A protein surface made of strands and of loops containing glycine and proline poses a mixed chemical problem. Its nonpolar patches need to be covered, yet any backbone groups buried along with them lose their hydrogen bonds to water. The target here, a cyanophage baseplate Pam3 plug gp18 domain-containing protein from an unclassified Pseudomonas, presents such a surface to a 112-residue nanobody. Every structure and every effect on binding described here is predicted by computation, not measured.

The target sequence is: MTTKTLSLPSSYSYFTFQSSLGSNAYTFSFRWLTRFSYYVVSLYDSSGTPVFQGRGLHPGMDLLSGLQLGLGRLYLVGEPATVANLGMTNVLTWEY

The starting nanobody is: EVQLVESGGGLVQAGGSLRLSCVASGITLEGRQLAWYRQPPGNERDWVATIHNDIIVYADSVKGRFTVSRDNAKNTLYLQMNSLEPEDTATYYCWDYGSRIWGQGTLVTVSS

Modelled complex:
């Protein structure tokens, strides 16, 4: 079992970035839902095709669950995310 | 049925130490994301620390004074609290993110 952490910026209610999971690049999209007080995450492959859209970012919940992609697990470790604390007291973790 | 039972709380002088335990039944703690929270009298529960495998993250207010550990053989999560301050007075709870259950809590009172 191998783990990699992905850096996340704080202070943005919406942002995107590109990072690899294994040998493939993906675009990550994070959006804060003010009404519900959590982020949702969407993931797109290098062709722009959605891998998943709008999954809630909660500690311990695997964002890749049920997709059967063979990419391992992707989840947040630490304090439940807010706009102010994202990437500071929590860390996005890829376990493969 | 999943249960989490905290123990080890008590009365301690400022500057002292306590070690809290959280014993689990119905689940195996190894591999799970687990946390300690605390609820000061008259206030809401505050996050203290999280452990998942080798990753441990602490609240700024407890860094350098508190240490989380897990004994997989005893299925027990620990919180070692050193250099205790009156502001650490609270009921301490363990939390399992997977099952979303709380323990009943253990009271820590730090006197000056």
């Amino acid at each position: 079992m191998t783990t990699k952490t992905l850096s996340l910026p704080s202070s943005y209610s919406y942002f995107t970035f590109q990072s690899s999971l294994g040998s493939n690049a993906y675009t990550f999209s994070f959006r804060w839902l003010t009404r519900f007080s959590y982020y949702v995450v969407s993931l797109y492959d290098s062709s722009g095709t959605p891998v998943f859209q709008g999954r809630g970012l909660h500690p311990g919940m695997d964002l890749l669950s049920g997709l059967q992609l063979g990419l391992g697990r992707l989840y947040l470790v630490g304090e439940p995310a807010t706009v102010a604390n994202l990437g500071m007291t929590n860390v996005l973790t890829w376990e493969y | 049925e999943v249960q989490l039972v905290e123990s080890g709380g008590g009365l301690v002088q400022a500057g002292g130490s306590l070690r809290l335990s959280c014993v689990a039944s119905g689940i195996t703690l190894e591999g799970r994301q687990l946390a300690w929270y605390r609820q000061p009298p008259g206030n809401e529960r505050d996050w203290v620390a999280t452990i998942h495998n080798d990753i441990i993250v602490y609240a700024d207010s407890v860094k350098g004074r508190f240490t989380v550990s897990r004994d997989n053989a005893k299925n027990t999560l620990y919180l070692q609290m050193n250099s205790l301050e009156p502001e650490d007075t609270a009921t301490y709870y363990c939390w399992d993110y997977g099952s979303r259950i709380w323990g009943q809590g253990t009271l820590v009172t730090v006197s000056s």

Residues are numbered sequentially along each chain, not by an antibody scheme. In the starting model, the nanobody's Q33, in CDR1, lies against target P59 and V77 and hydrogen bonds to the backbone of L76 and G78. Framework residue W47 covers target G78, E79 and T89. From CDR2, T50, H52, I55 and V57 spread over target Y75, V77, G78, T89 and T93, while Y97 in CDR3 rests on target P59. Each candidate is made from the current lead and compared with it, beginning with this design.

The substitution R32→N, in CDR1, is predicted to improve binding. Neither the arginine nor the asparagine holds a steady contact with the target, so the interface does not explain the gain. Removing a long, charged side chain next to the nanobody's Q33 may influence the loop indirectly. This candidate becomes the current lead.

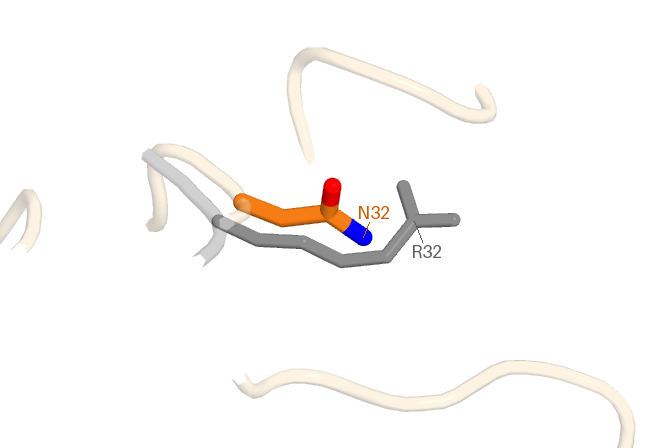
R32→N, with no target residue near enough to draw; close-ups show the old side chain in gray, the new one in orange and target residues in blue. In every panel, a dashed line is a polar contact in that particular model; the discussion ignores those that don't recur across predictions.

T50→V, in CDR2, is expected to reduce affinity sharply. The threonine sits against target G78, whereas the valine candidate has no reliable bound model. The two side chains are nearly the same size, and the difference is a methyl group in place of a hydroxyl. A plausible reading is that a wholly nonpolar group is unwelcome so close to the target's backbone. T50 stays.

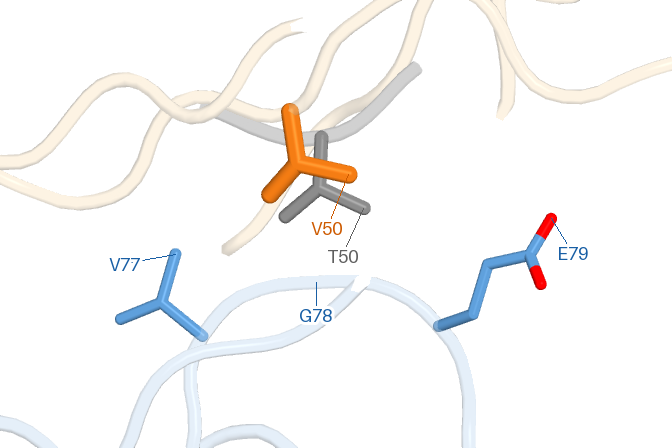
T50→V beside target V77, G78 and E79.

With Y97→H, in CDR3, predicted binding is essentially unchanged. Histidine keeps the tyrosine's contact with target P59 and adds a hydrogen bond to that residue's backbone. The new bond may only compensate for a smaller ring, or for the water it displaces. The current lead keeps its tyrosine.

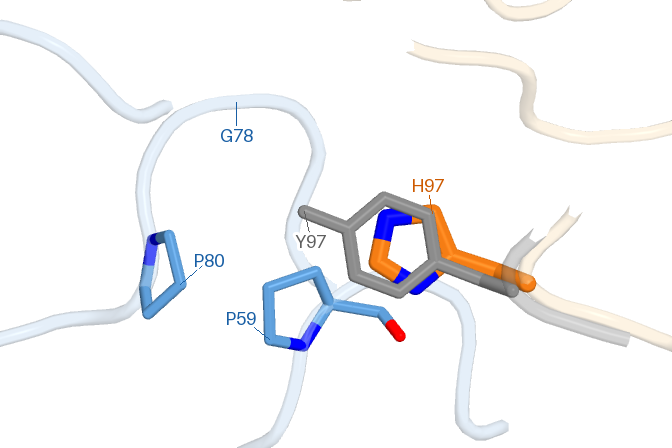
Y97→H with target P59, G78 and P80.

The candidate Q33→L + Y97→M scores far below the current lead. Glutamine had touched target P59, G60 and V77 while bonding to the L76 and G78 backbone, and tyrosine had rested on P59; with both replaced, no dependable complex emerges. Leucine cannot make side-chain hydrogen bonds, which makes it a reasonable suspect, but its effect cannot be separated from that of the methionine. Neither is kept.

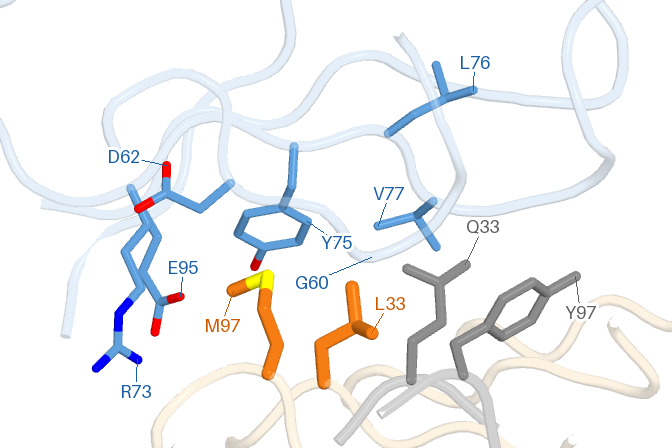
Q33→L + Y97→M, with target residues including G60, Y75, L76 and V77.

Y58→N + Y97→N is expected to enhance affinity. Position 58, in the nanobody's CDR2, has no lasting target contact with either side chain. At position 97, the ring stacked against target P59 gives way to a small amide that touches G60 and hydrogen bonds to the backbone of P59 and G60. An amide is a natural partner for exposed peptide groups, although this pair alone cannot show which substitution matters. Both enter the current lead.

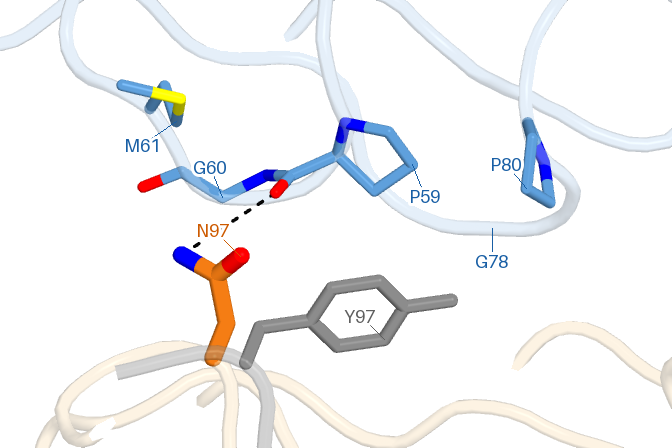
The Y97→N substitution with target P59, G60, M61, G78 and P80.

Binding is predicted to be severely impaired by H52→Y. This CDR2 histidine lies on Y75 and V77 of a target strand, and the tyrosine version cannot be placed on the target with confidence. Both side chains are aromatic, so the likelier difficulty is the greater length of tyrosine or the loss of the imidazole nitrogens. The substitution is dropped.

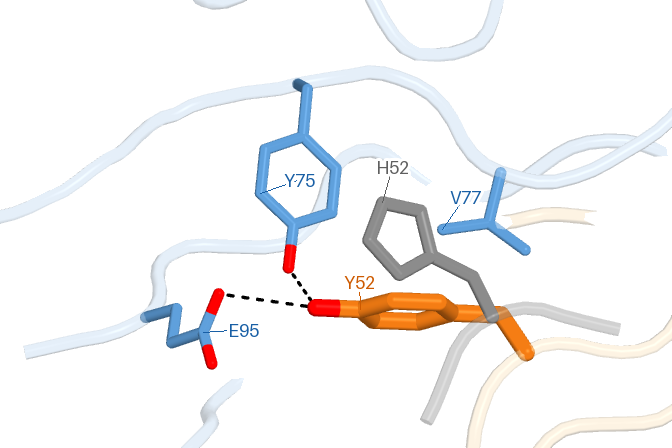
H52→Y next to target Y75, V77 and E95.

H52→W likewise scores far below the current lead. The histidine's fit against target Y75 and V77 is again replaced by an uncertain binding mode. Tryptophan retains a ring NH but is much bulkier, and together with the tyrosine result this suggests that the space suits a compact ring. H52 is retained.

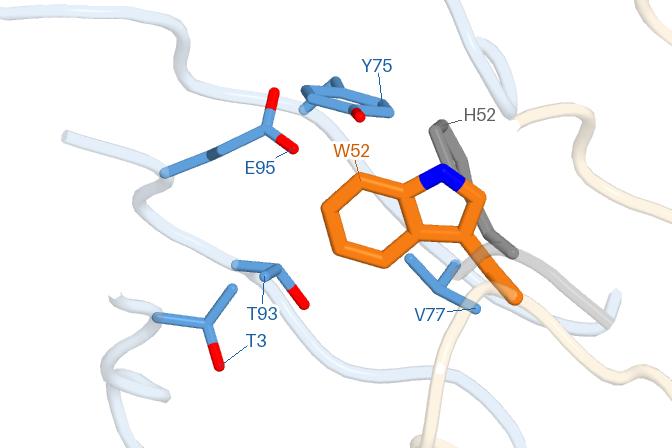
H52→W among target T3, Y75, V77, T93 and E95.

The reversion N97→Y is predicted to impair binding. Tyrosine recovers its contact with target P59 but gives up the asparagine's contact with G60 and its hydrogen bonds to the backbone of both residues. Because the nanobody's N58 is present on both sides of this comparison, the result isolates position 97 and favors asparagine over tyrosine there, plausibly because it engages the loop more fully. The contribution of N58 remains unknown, and the current lead keeps both asparagines.

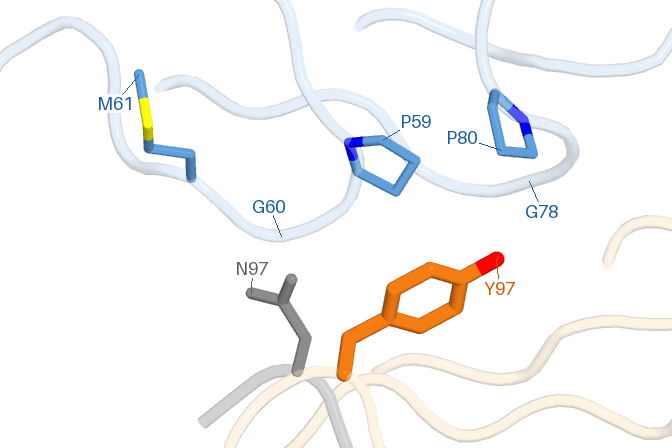
N97→Y with target P59, G60, M61, G78 and P80.

I55→A, in CDR2, is expected to reduce affinity greatly. Isoleucine spans target V77 and T93, on two strands, and with alanine the model no longer settles on a convincing complex. A lone methyl group probably cannot reach across this patch, leaving its nonpolar surface uncovered. Isoleucine stays.

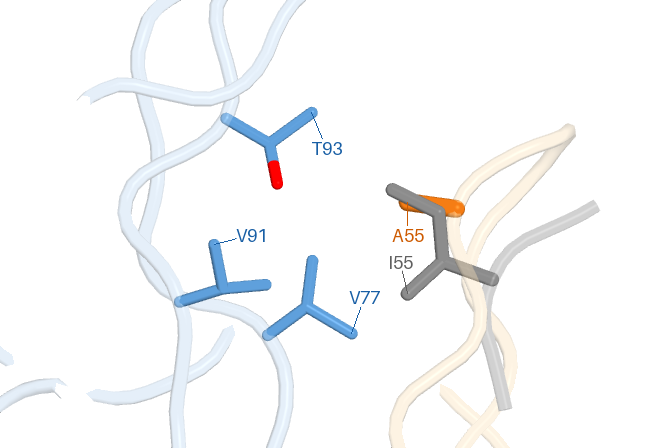
I55→A near target V77, V91 and T93.

I55→Y also falls far below the current lead in predicted binding. The isoleucine contacts with target V77 and T93 have no trustworthy counterpart in the new model. As both a smaller and a larger residue fare poorly, the position appears to depend on shape, with a branched aliphatic chain fitting where a long, flat ring does not. The current lead is unchanged.

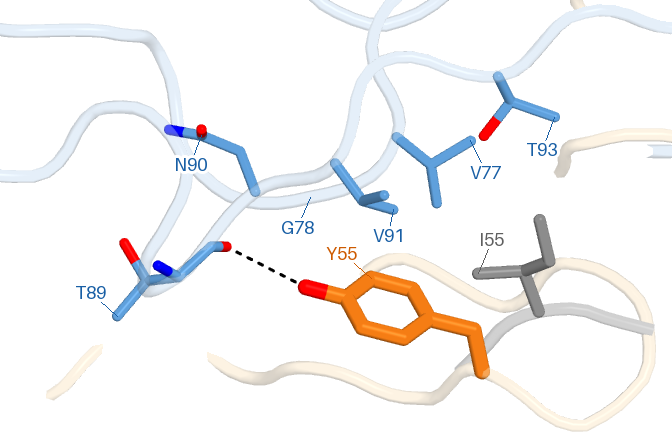
I55→Y with target V77, G78, T89, N90, V91 and T93.

Q33→D is predicted to impair binding severely. Glutamine combines contacts to target P59, G60 and V77 with hydrogen bonds to the L76 and G78 backbone, whereas the aspartate candidate lacks a credible bound arrangement. Aspartate is shorter, negatively charged and normally unable to donate a hydrogen bond. Polarity alone therefore seems insufficient, and the reach and donor group of the amide may both matter. Q33 is kept.

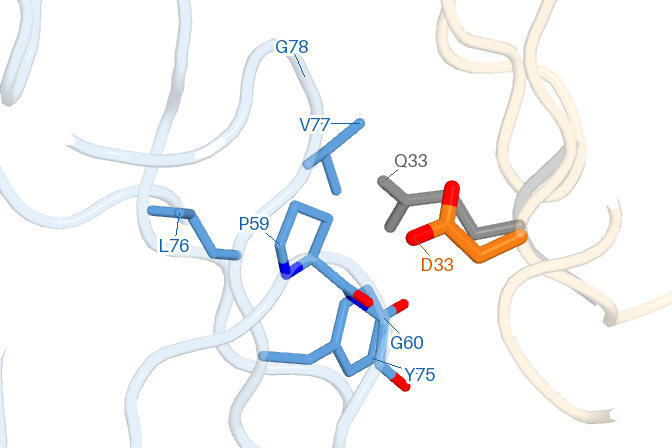
Q33→D, laid onto the earlier design's pose, with target P59, G60, Y75, L76, V77 and G78.

Combining N53→L + I55→F in CDR2 gives a candidate that scores far below the current lead. Beforehand, the asparagine touches target M1 and the isoleucine covers V77 and T93; afterwards, the nanobody's placement is unresolved. Phenylalanine may share the shape problem suggested for tyrosine at position 55, but leucine also removes a polar group, and either could be responsible. Both are discarded.

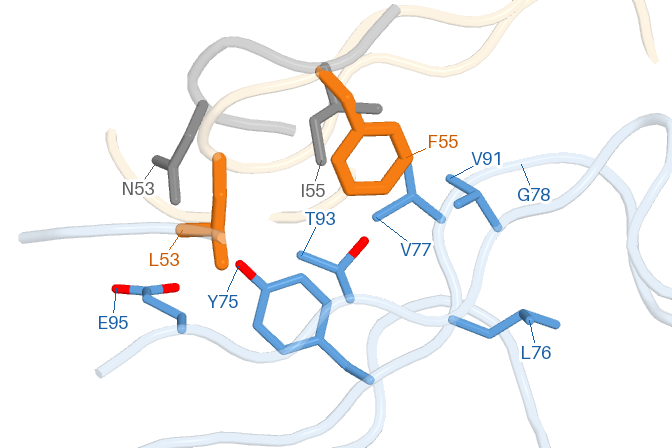
N53→L + I55→F, laid onto the earlier design's pose, with target residues including Y75, V77, T93 and E95.

A large reduction in affinity is expected from V57→Y. This CDR2 valine nestles against target V77, G78 and T89, and no well-defined complex is found with tyrosine. Because glycine has no side chain, a residue lying on it can approach the backbone closely, which may leave little room for a large ring. Valine remains in the current lead.

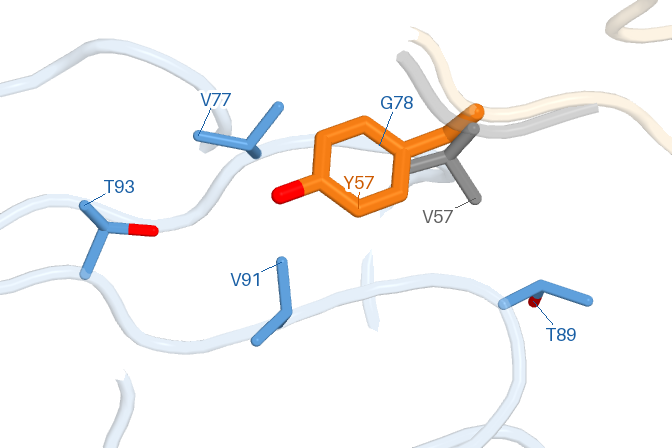
V57→Y, laid onto the earlier design's pose, with target V77, G78, T89, V91 and T93.

N53→D + D54→N, which shifts a negative charge along CDR2 by one residue, is predicted to impair binding heavily. In the current lead N53 touches target M1 and D54 has no consistent partner, while the swapped version yields no reliable bound structure. The moved carboxylate might be repelled by nearby target E95, or the swap might disturb the loop's own conformation. The two effects are not separable, and the original order stands.

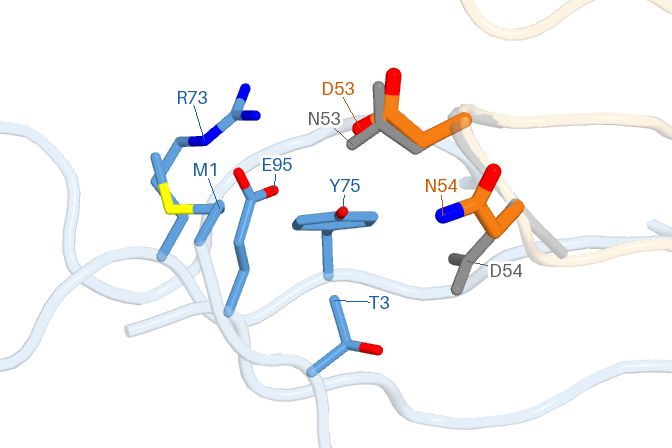
N53→D + D54→N with target M1, T3, R73, Y75 and E95.

T50→S is expected to enhance affinity. Serine touches target G78 just as threonine does, but elsewhere the nanobody's N53 gains a hydrogen bond to target Y75 and its I55 loses contact with T93. Removing a methyl group while keeping the hydroxyl may let CDR2 settle a little differently. This agrees with the valine result, since both suggest that a small, polar side chain suits the approach to G78. The serine candidate becomes the current lead.

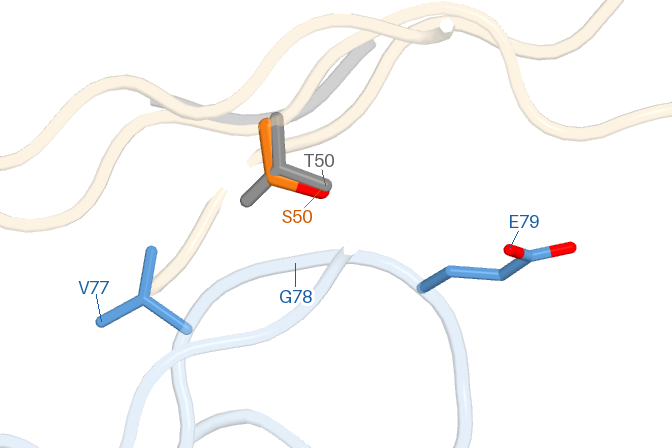
T50→S beside target V77, G78 and E79.

The Q33→F candidate scores far below the current lead. Glutamine's contacts with target P59, G60 and V77 and its bonds to the L76 and G78 backbone give way to a complex that cannot be modelled with confidence. Phenylalanine offers nonpolar surface but no partner for those backbone groups. Like leucine and aspartate, it lacks the amide, which is the simplest explanation consistent with all of them. Glutamine stays.

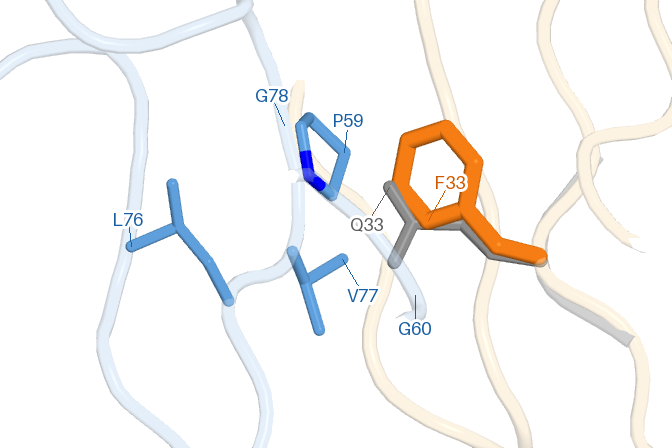
Q33→F, laid onto the earlier design's pose, with target P59, G60, L76, V77 and G78.

N97→W is predicted to improve binding. In the current lead, asparagine touches target G60 and hydrogen bonds to the P59 backbone; tryptophan gives up these interactions and lies against both P59 and P80. Proline rings pair well with aromatic faces, and the broad indole reaches a second proline that tyrosine and histidine do not. That wider coverage plausibly outweighs the lost hydrogen bond. The substitution is kept.

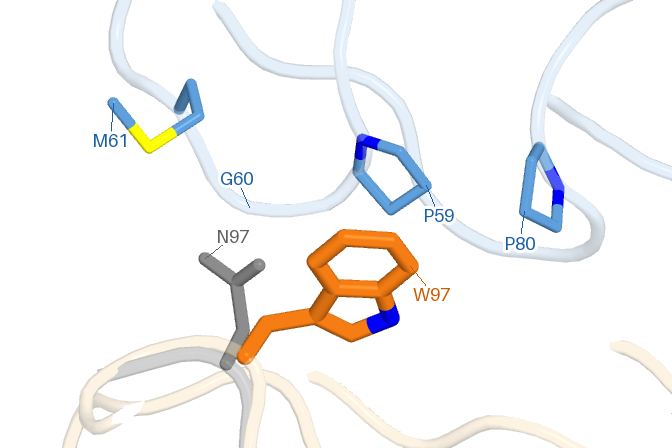
N97→W with target P59, G60, M61 and P80.

This candidate is the best design overall. It carries R32→N + T50→S + Y58→N + Y97→W, scores far above the starting nanobody and has a confidently predicted interface. In that model, the nanobody's I55 again touches target T93, its H52 also reaches G60, and its N53 hydrogen bonds to both Y75 and E95.

The final sequence is: EVQLVESGGGLVQAGGSLRLSCVASGITLEGNQLAWYRQPPGNERDWVASIHNDIIVNADSVKGRFTVSRDNAKNTLYLQMNSLEPEDTATYYCWDWGSRIWGQGTLVTVSS

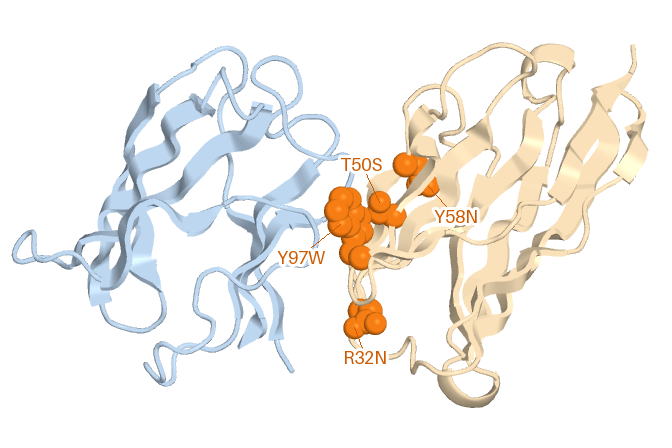
The whole final complex, with the target in pale blue, the nanobody in pale orange and the side chains that differ from the start as orange spheres.

For this target, the predictions favor a binder that closely covers the stretch from Y75 to G78 while satisfying its backbone. On the nanobody, that means glutamine at 33 to bond with target L76 and G78, a compact histidine at 52 over Y75 and V77, and branched aliphatic residues at 55 and 57 around V77. Position 50 is best served by a small hydroxyl-bearing residue, with serine preferred, and asparagine at 53 supplies polar contacts to target Y75 and E95. Framework W47 covers target G78, E79 and T89, although no alternative to it is tested. Position 97 is the most accommodating of the contact positions tested: an amide can engage the target's loop backbone, but a tryptophan spanning P59 and P80 is favored most. The asparagines at 32 and 58 have no evident role in contact.

The predictions argue against replacing the amide at 33, putting valine at 50, introducing larger aromatic rings at 52, 55 or 57, and trimming 55 to alanine. They also disfavor swapping the residues at 53 and 54. Added bulk is rewarded at the target's pair of prolines, whereas around V77 and G78 the models prefer modest side chains that fit closely.